# Nanobody variants against a RidA family protein

The target was a RidA family protein from Eubacteriales.

Target sequence: MKHTYYKSTTSSSPLSAAVKAGETLYLSGQLGISPETGKIVSHDAGEQTVQVLKNMEDVLTQAGYSFEDVVKTMIFVADRGDMPAVNNAYSSVWGEDKPARSAVQVVFPNPAVKVEIEAIAVKQTAD

Starting nanobody, numbered sequentially along the chain: EVQLVESGGGLVQAGGSLRLSCVASGISISGRTLAWYRQPPGNERDWVATIGRFSTYEADSVKGRFTVSRDNAKNTLYLQMNSLEPEDTATYYCWDFKRRIWGQGTLVTVSS

Folding the sequences together gives this model.
């Protein structure tokens, strides 16, 4: 079975937006970049997180997945003081069953970036 | 218990419009990822449209003609179908990504 590679619409870096291997989808970290402008949407980490989630939804949907299929996330933040705003936006896309998660403070190659989220999704069987 | 029930199908002439409904029971559709699929006669189910948390998504074959929406108060998912073509003839199903369940389907026939 061949892997499926989904092209990024918001990054020129040497990466795929996601790679599907079997039933598992590996999403590249998404940034708060507007697909319309190619620019980071705001200096605010909460607003960047909303855009990150929108970009994740686009990639998930293109691959036939949804947030309900996400089993793992990794959150990178530039400033730990932004975590409340990041968490507020992040939590809006999950119900009771949230994915496994790590969150860490980092220095980003692009200093305008406040938040980045990567994810792993796995197709669920029907109930 | 948990059910999705489609309605609004029927016979329509090419160029016409229909609005399909999918009434959910046993779940709330608010903020939920839901989709419409269709099965043309003798063929497999094809993806038509998805309503996600932030946006809606339509297959290239229906983009600009079909619109997916929801009414949280009525717990109902809609598919507005405009400029219908004979190739849109199919049984239309709603799908819930979380419970991975289908509705019973509603038949749309587009005559030339």
């Amino acid at each position: 079975m061949k892997h499926t590679y989904y092209k990024s619409t918001t990054s020129s870096s040497p990466l795929s937006a996601a790679v599907k291997a079997g039933e598992t989808l590996y999403l590249s970290g998404q940034l708060g970049i507007s697909p319309e402008t190619g620019k980071i949407v705001s200096h605010d980490a909460g607003e960047q997180t909303v855009q990150v989630l929108k970009n994740m939804e686009d990639v998930l949907t293109q691959a036939g997945y949804s947030f309900e299929d996400v089993v793992k996330t990794m959150i990178f933040v530039a400033d730990r003081g932004d975590m409340p705003a990041v968490n507020n936006a992040y939590s809006s896309v999950w119900g009771e069953d949230k994915p496994a998660r790590s969150a860490v403070q980092v220095v980003f190659p692009n200093p305008a970036v406040k938040v980045e989220i990567e994810a792993i999704a796995v197709k669920q069987t029907a109930d | 218990e948990v059910q999705l029930v489609e309605s609004g199908g029927g016979l329509v002439q090419a160029g016409g419009s229909l609005r399909l409904s999918c009434v959910a029971s046993g779940i709330s559709i608010s903020g939920r990822t839901l989709a419409w699929y269709r099965q043309p006669p003798g063929n497999e189910r094809d993806w038509v449209a998805t309503i996600g948390r932030f946006s809606t998504y339509e297959a290239d074959s229906v983009k600009g003609r079909f619109t997916v929406s929801r009414d949280n108060a009525k717990n109902t998912l809609y598919l507005q179908m405009n400029s219908l073509e004979p190739e849109d003839t199919a049984t239309y199903y709603c799908w819930d990504f979380k419970r991975r369940i289908w509705g019973q389907g509603t038949l749309v026939t587009v005559s030339s």

All structures and outcomes here were computational predictions, and none was measured in an experiment.

## 1. Positions 53 and 100

Mutating R to G at position 53 (CDR2) and R to N at position 100 (CDR3) scored far below the starting design, which served as the reference. The binder's R53 had hydrogen-bonded to target E57 and S92 and touched V93, while its R100 had formed a salt bridge with target D69 and a hydrogen bond to the Q124 backbone. The variant could not be placed reliably, and neither mutation could be singled out.

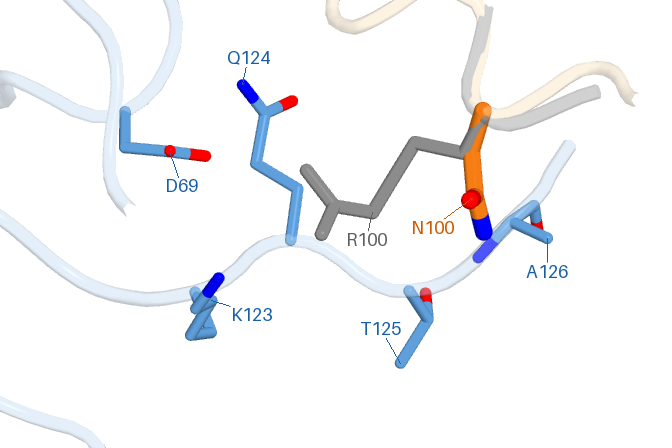
R to N at position 100, overlaid on the reference pose near target D69 and Q124, with the old side chain gray, the new one orange and target residues blue. The close-ups each come from a single predicted structure, whose polar contacts are dashed; the text follows the consensus of the predictions, so the two can differ.

## 2. Position 97

Changing F to L at position 97 in CDR3 was predicted to weaken binding greatly. The ring had rested against target S66, and without it no dependable complex emerged. Leucine is also hydrophobic, so the flat shape or size of phenylalanine may have mattered.

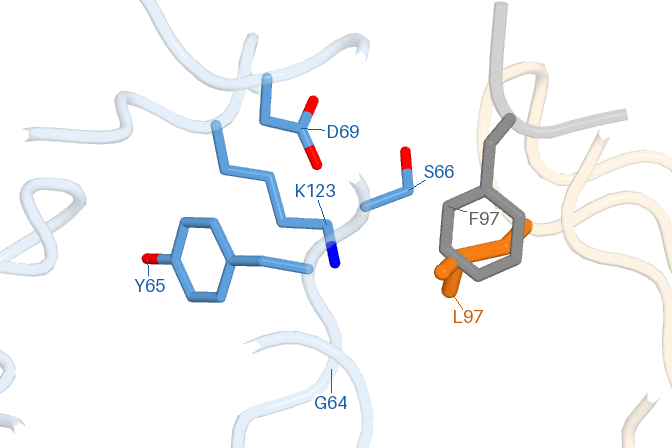
F to L at position 97, with target G64, Y65 and S66.

## 3. Position 55

The variant with S to P at position 55 in CDR2 ranked far lower. The serine backbone had hydrogen-bonded to target E57. Proline lacks an amide hydrogen and restricts backbone geometry, either of which could explain why the binding mode became uncertain.

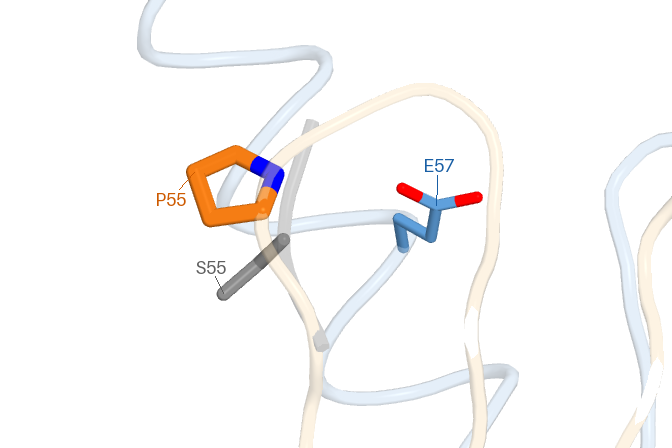
S to P at position 55, with target E57.

## 4. Position 57

A mutation from Y to F at position 57 in CDR2 was computed to be unfavorable. The ring still lay against target E57, D58 and T61, but the hydrogen bonds to E57 and D58 were gone. This acidic stretch of helix appeared to prefer a partner able to donate a hydrogen bond.

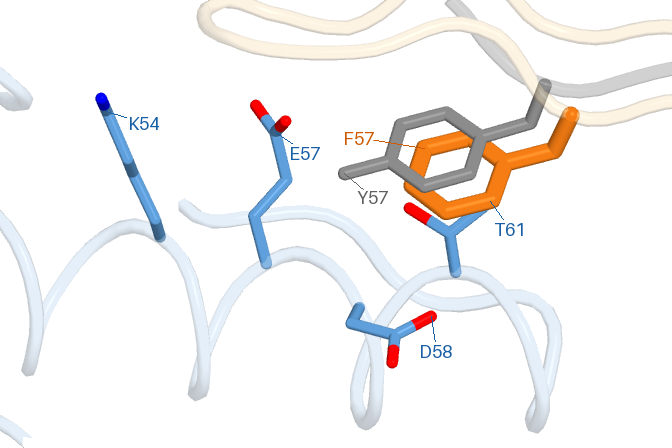
Y to F at position 57, with target E57, D58 and T61.

## 5. Position 54

The change from F to Q at position 54 in CDR2 scored far below the reference. F54 had sat among target L53, K54, E57, F67 and V93, with its backbone hydrogen-bonded to E57. Glutamine gave no trustworthy pose, probably because a polar amide suited this partly hydrophobic patch poorly.

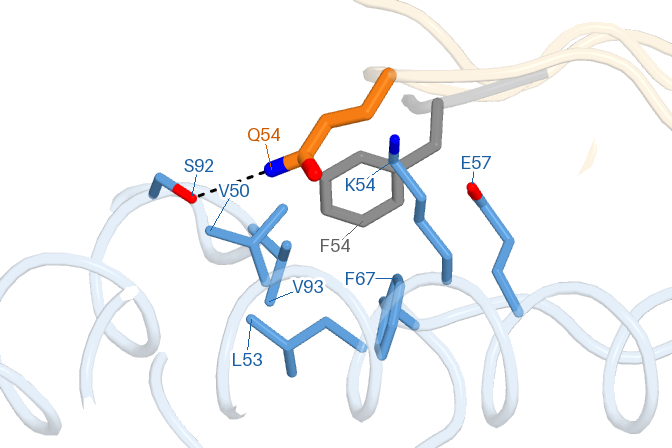
F to Q at position 54, with target L53, K54, E57, F67 and V93.

## 6. Position 52

Mutating G to S at position 52 in CDR2 was expected to hurt badly. The glycine had only grazed target E57, so its contacts did not explain the loss of a well-defined complex. The loop may have needed glycine's small size or backbone freedom.

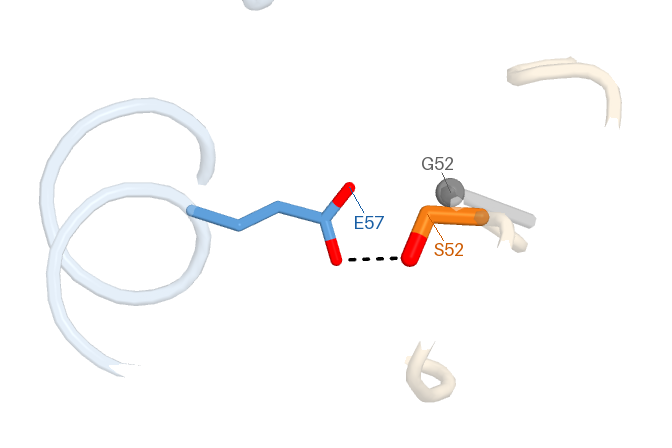
G to S at position 52, with target E57.

## 7. Positions 50 and 100

Together, T to V at position 50 (CDR2) and R to L at position 100 ranked higher, and this variant became the reference. V50 kept the contact with target T61. L100 stayed against target Q124, giving up the backbone hydrogen bond and the D69 salt bridge, which was evidently dispensable in this combination.

Elsewhere, the binder's framework W47 reached target Q62 and G64, and its S55 added a hydrogen bond to E57. Binder F54 lost target F67, and binder Y57 lost E57. The more hydrophobic pair may have let the nanobody settle differently, but the benefit could not be assigned to either mutation.

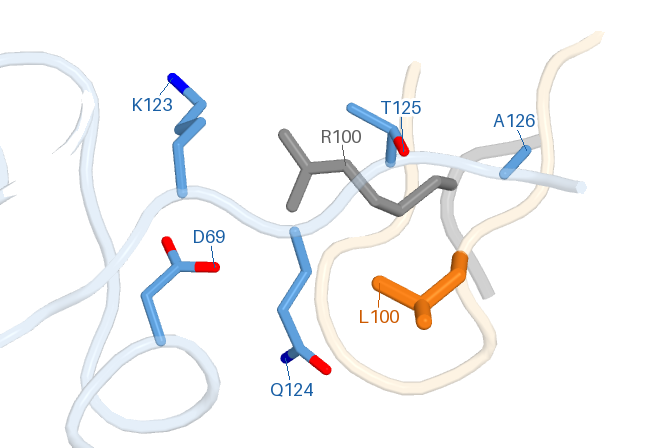
R to L at position 100, with target D69, K123 and Q124.

## 8. Position 54

The mutation from F to R at position 54 was computed to be strongly unfavorable. In the reference, the ring had leaned on target K54 and E57. Arginine might have paired with that glutamate, yet no convincing complex formed. As with glutamine, the result suggested a need for a nonpolar side chain.

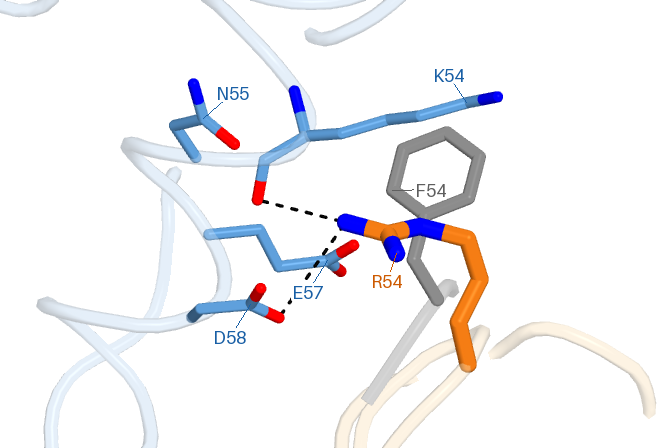
F to R at position 54, with target K54, E57 and D58.

## 9. Position 55

With S to D at position 55, the variant scored below the reference. The backbone hydrogen bond to target E57 survived, but the side-chain one did not. Binder W47 left target Q62 and G64, although binder F54 regained F67 and Y57 regained E57. A negative charge near target E57 and D58 was a plausible cause of the decline.

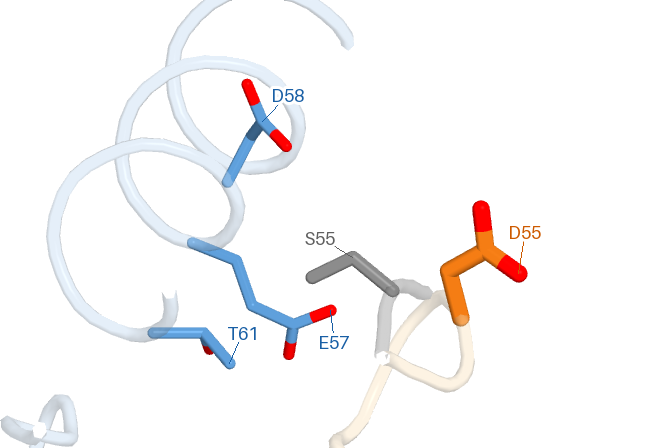
S to D at position 55, with target E57, D58 and T61.

## 10. Position 55

Changing S to G at position 55 was predicted to strengthen binding, and the mutation was carried forward. Glycine only brushed target E57, losing the hydrogen bonds that serine had made. Binder F54 returned to target F67 and binder Y57 again hydrogen-bonded to E57, while W47 and F97 lost target G64 and Y57 lost Q62.

The aspartate variant had recovered the same contacts, so they could not explain the gain alone. Glycine may have eased the loop's turn without placing a charge beside the acidic helix.

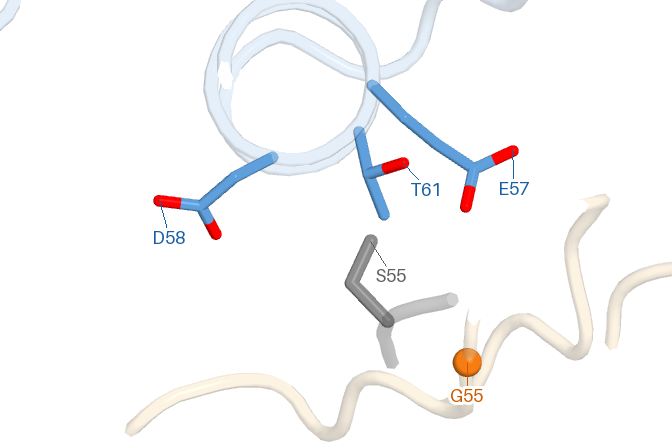
S to G at position 55, with target E57, D58 and T61.

## 11. Positions 33 and 97

The combination of T to I at position 33 (CDR1) and F to I at position 97 ranked far lower. T33 had touched target S66, and F97 had covered Y65, S66 and E68. The variant's placement was unreliable. Losing the ring might have sufficed, given the earlier leucine result, so the effect of I33 remained unknown.

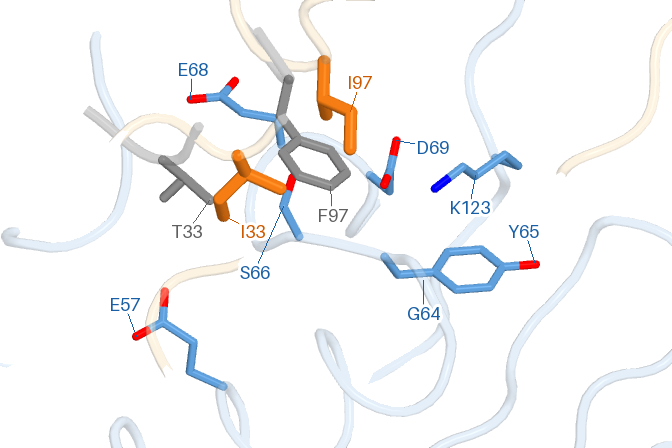
F to I at position 97 and T to I at position 33, with target Y65, S66 and E68.

## 12. Position 54

A variant with F to L at position 54 scored about level with the reference and was not retained. Leucine kept target L53, K54 and V93 and the backbone hydrogen bond to E57, but its side chain no longer met E57 or F67. Binder R53 picked up F67, and binder W95 lost target T125. Alongside the glutamine and arginine results, this suggested that hydrophobicity mattered more here than aromaticity.

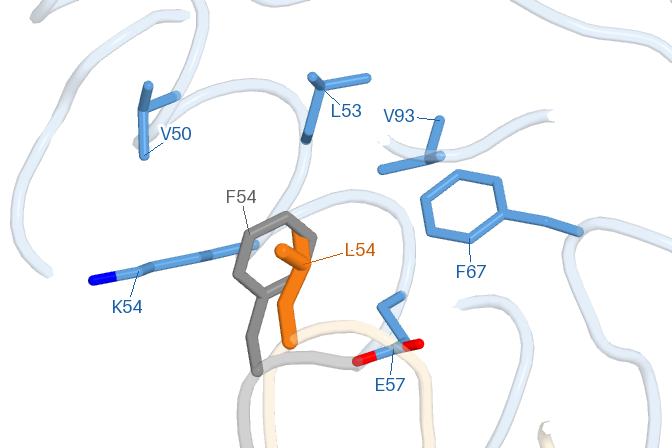
F to L at position 54, with target L53, K54, F67 and V93.

## 13. Positions 53 and 100

Mutating R to I at position 53 and L to P at position 100 left the ranking essentially unchanged, and the reference stood. I53 preserved the backbone hydrogen bond to target E57 but lost the bonds to S92 and the contact with V93. P100 only skimmed target Q124 and A126, and binder W95 lost T125. The R53 side-chain contacts thus appeared nonessential, although the two mutations could have offset each other.

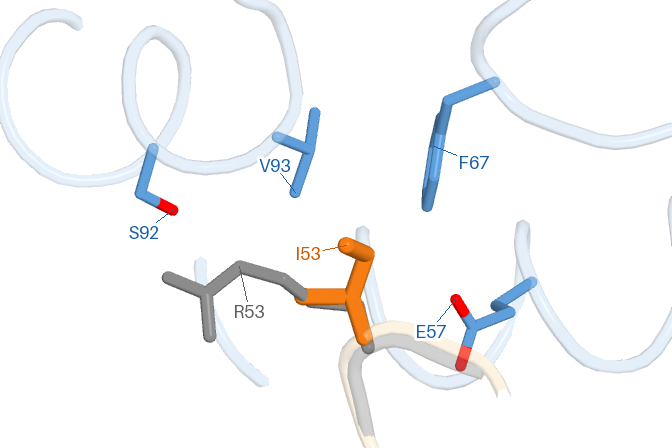
R to I at position 53, with target E57, S92 and V93.

## 14. Position 57

The mutation from Y to N at position 57 scored above the reference and was adopted. Tyrosine had hydrogen-bonded to target E57 and lain along E57, D58 and T61. Asparagine instead bonded to T61 and to both the backbone and side chain of D58, while contacting T61 and Q62. Binder W47 gained target A63 and G64, and binder F54 lost F67.

The short amide may have let the nanobody sit closer to the end of this helix. As the phenylalanine variant had suggested, hydrogen bonding seemed more valuable here than a ring.

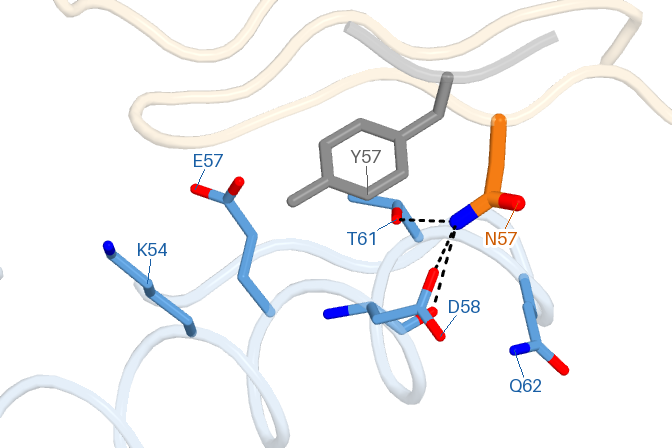
Y to N at position 57, with target E57, D58, T61 and Q62.

## 15. Position 97

Changing F to S at position 97 was expected to hurt substantially. Phenylalanine had spanned target G64, Y65, S66 and E68, whereas serine offered only a hydrogen bond to S66. Binder F54 regained target F67, but a small polar group apparently could not replace the ring's broad coverage of the loop.

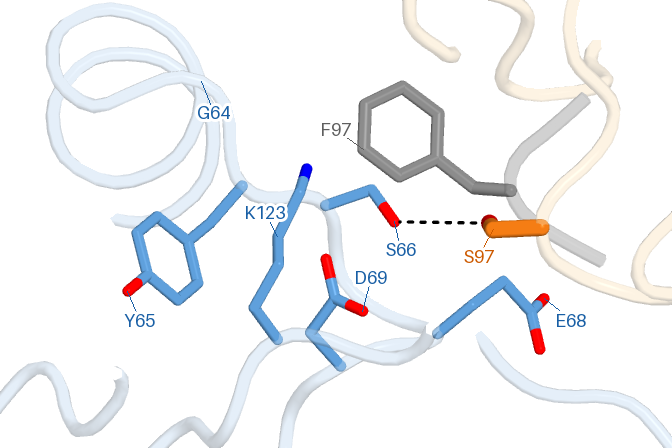
F to S at position 97, with target G64, Y65, S66 and E68.

## 16. Positions 53 and 100

The variant with R to S at position 53 and L to D at position 100 ranked far lower and had no well-defined pose. R53 had hydrogen-bonded to target E57 and S92, and L100 had rested against Q124. Lost bulk at position 53 or a negative charge near target D69 could have been responsible, but the paired change did not distinguish them.

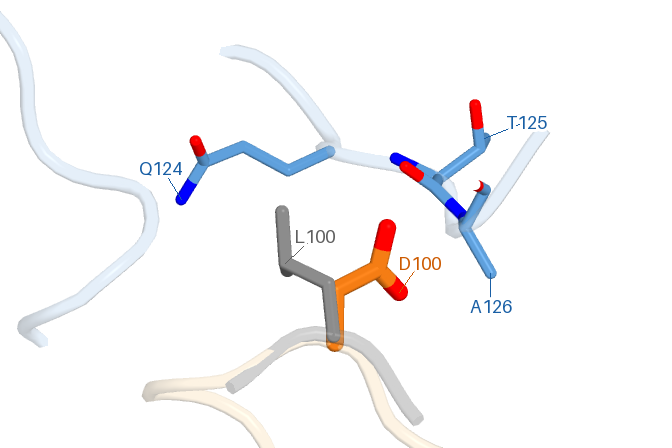
L to D at position 100, overlaid on the reference pose near target Q124, T125 and A126.

## Final design and target preferences

The best design was variant 14, which ranked far above the start and had a confidently predicted interface. It carried T to V at position 50, S to G at position 55, Y to N at position 57 and R to L at position 100.

Final sequence: EVQLVESGGGLVQAGGSLRLSCVASGISISGRTLAWYRQPPGNERDWVAVIGRFGTNEADSVKGRFTVSRDNAKNTLYLQMNSLEPEDTATYYCWDFKRLIWGQGTLVTVSS

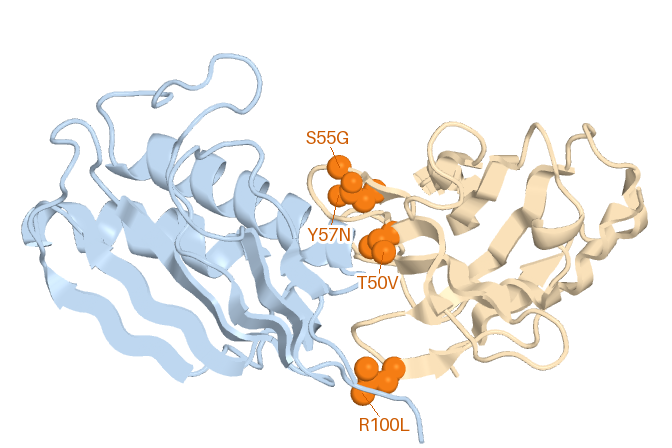
The final complex, with the target pale blue, the binder pale orange and side chains that differ from the start as orange spheres.

Along the target helix spanning L53 to A63, the predictions favored a CDR2 whose backbone hydrogen-bonded to target E57 through binder positions 53 to 55. They favored a hydrophobic F or L at position 54, glycine at positions 52 and 55, and a short hydrogen-bonding N at position 57, facing target D58 and T61.

Over target G64 to E68, they favored the aromatic F97 above every replacement tried. Binder W47, T33 and K98 flanked this contact, while binder Y37 and W95 met target K123, T125 and A126, though none of these binder residues was tested alone. Nonpolar V50 and L100 were favored as a pair, with no need for the salt bridge to target D69.

The predictions argued against Q or R at position 54, P or D at position 55, S at position 52, F at position 57 and removal of the ring at position 97. They also disfavored pairing a small residue at position 53 with N or D at position 100.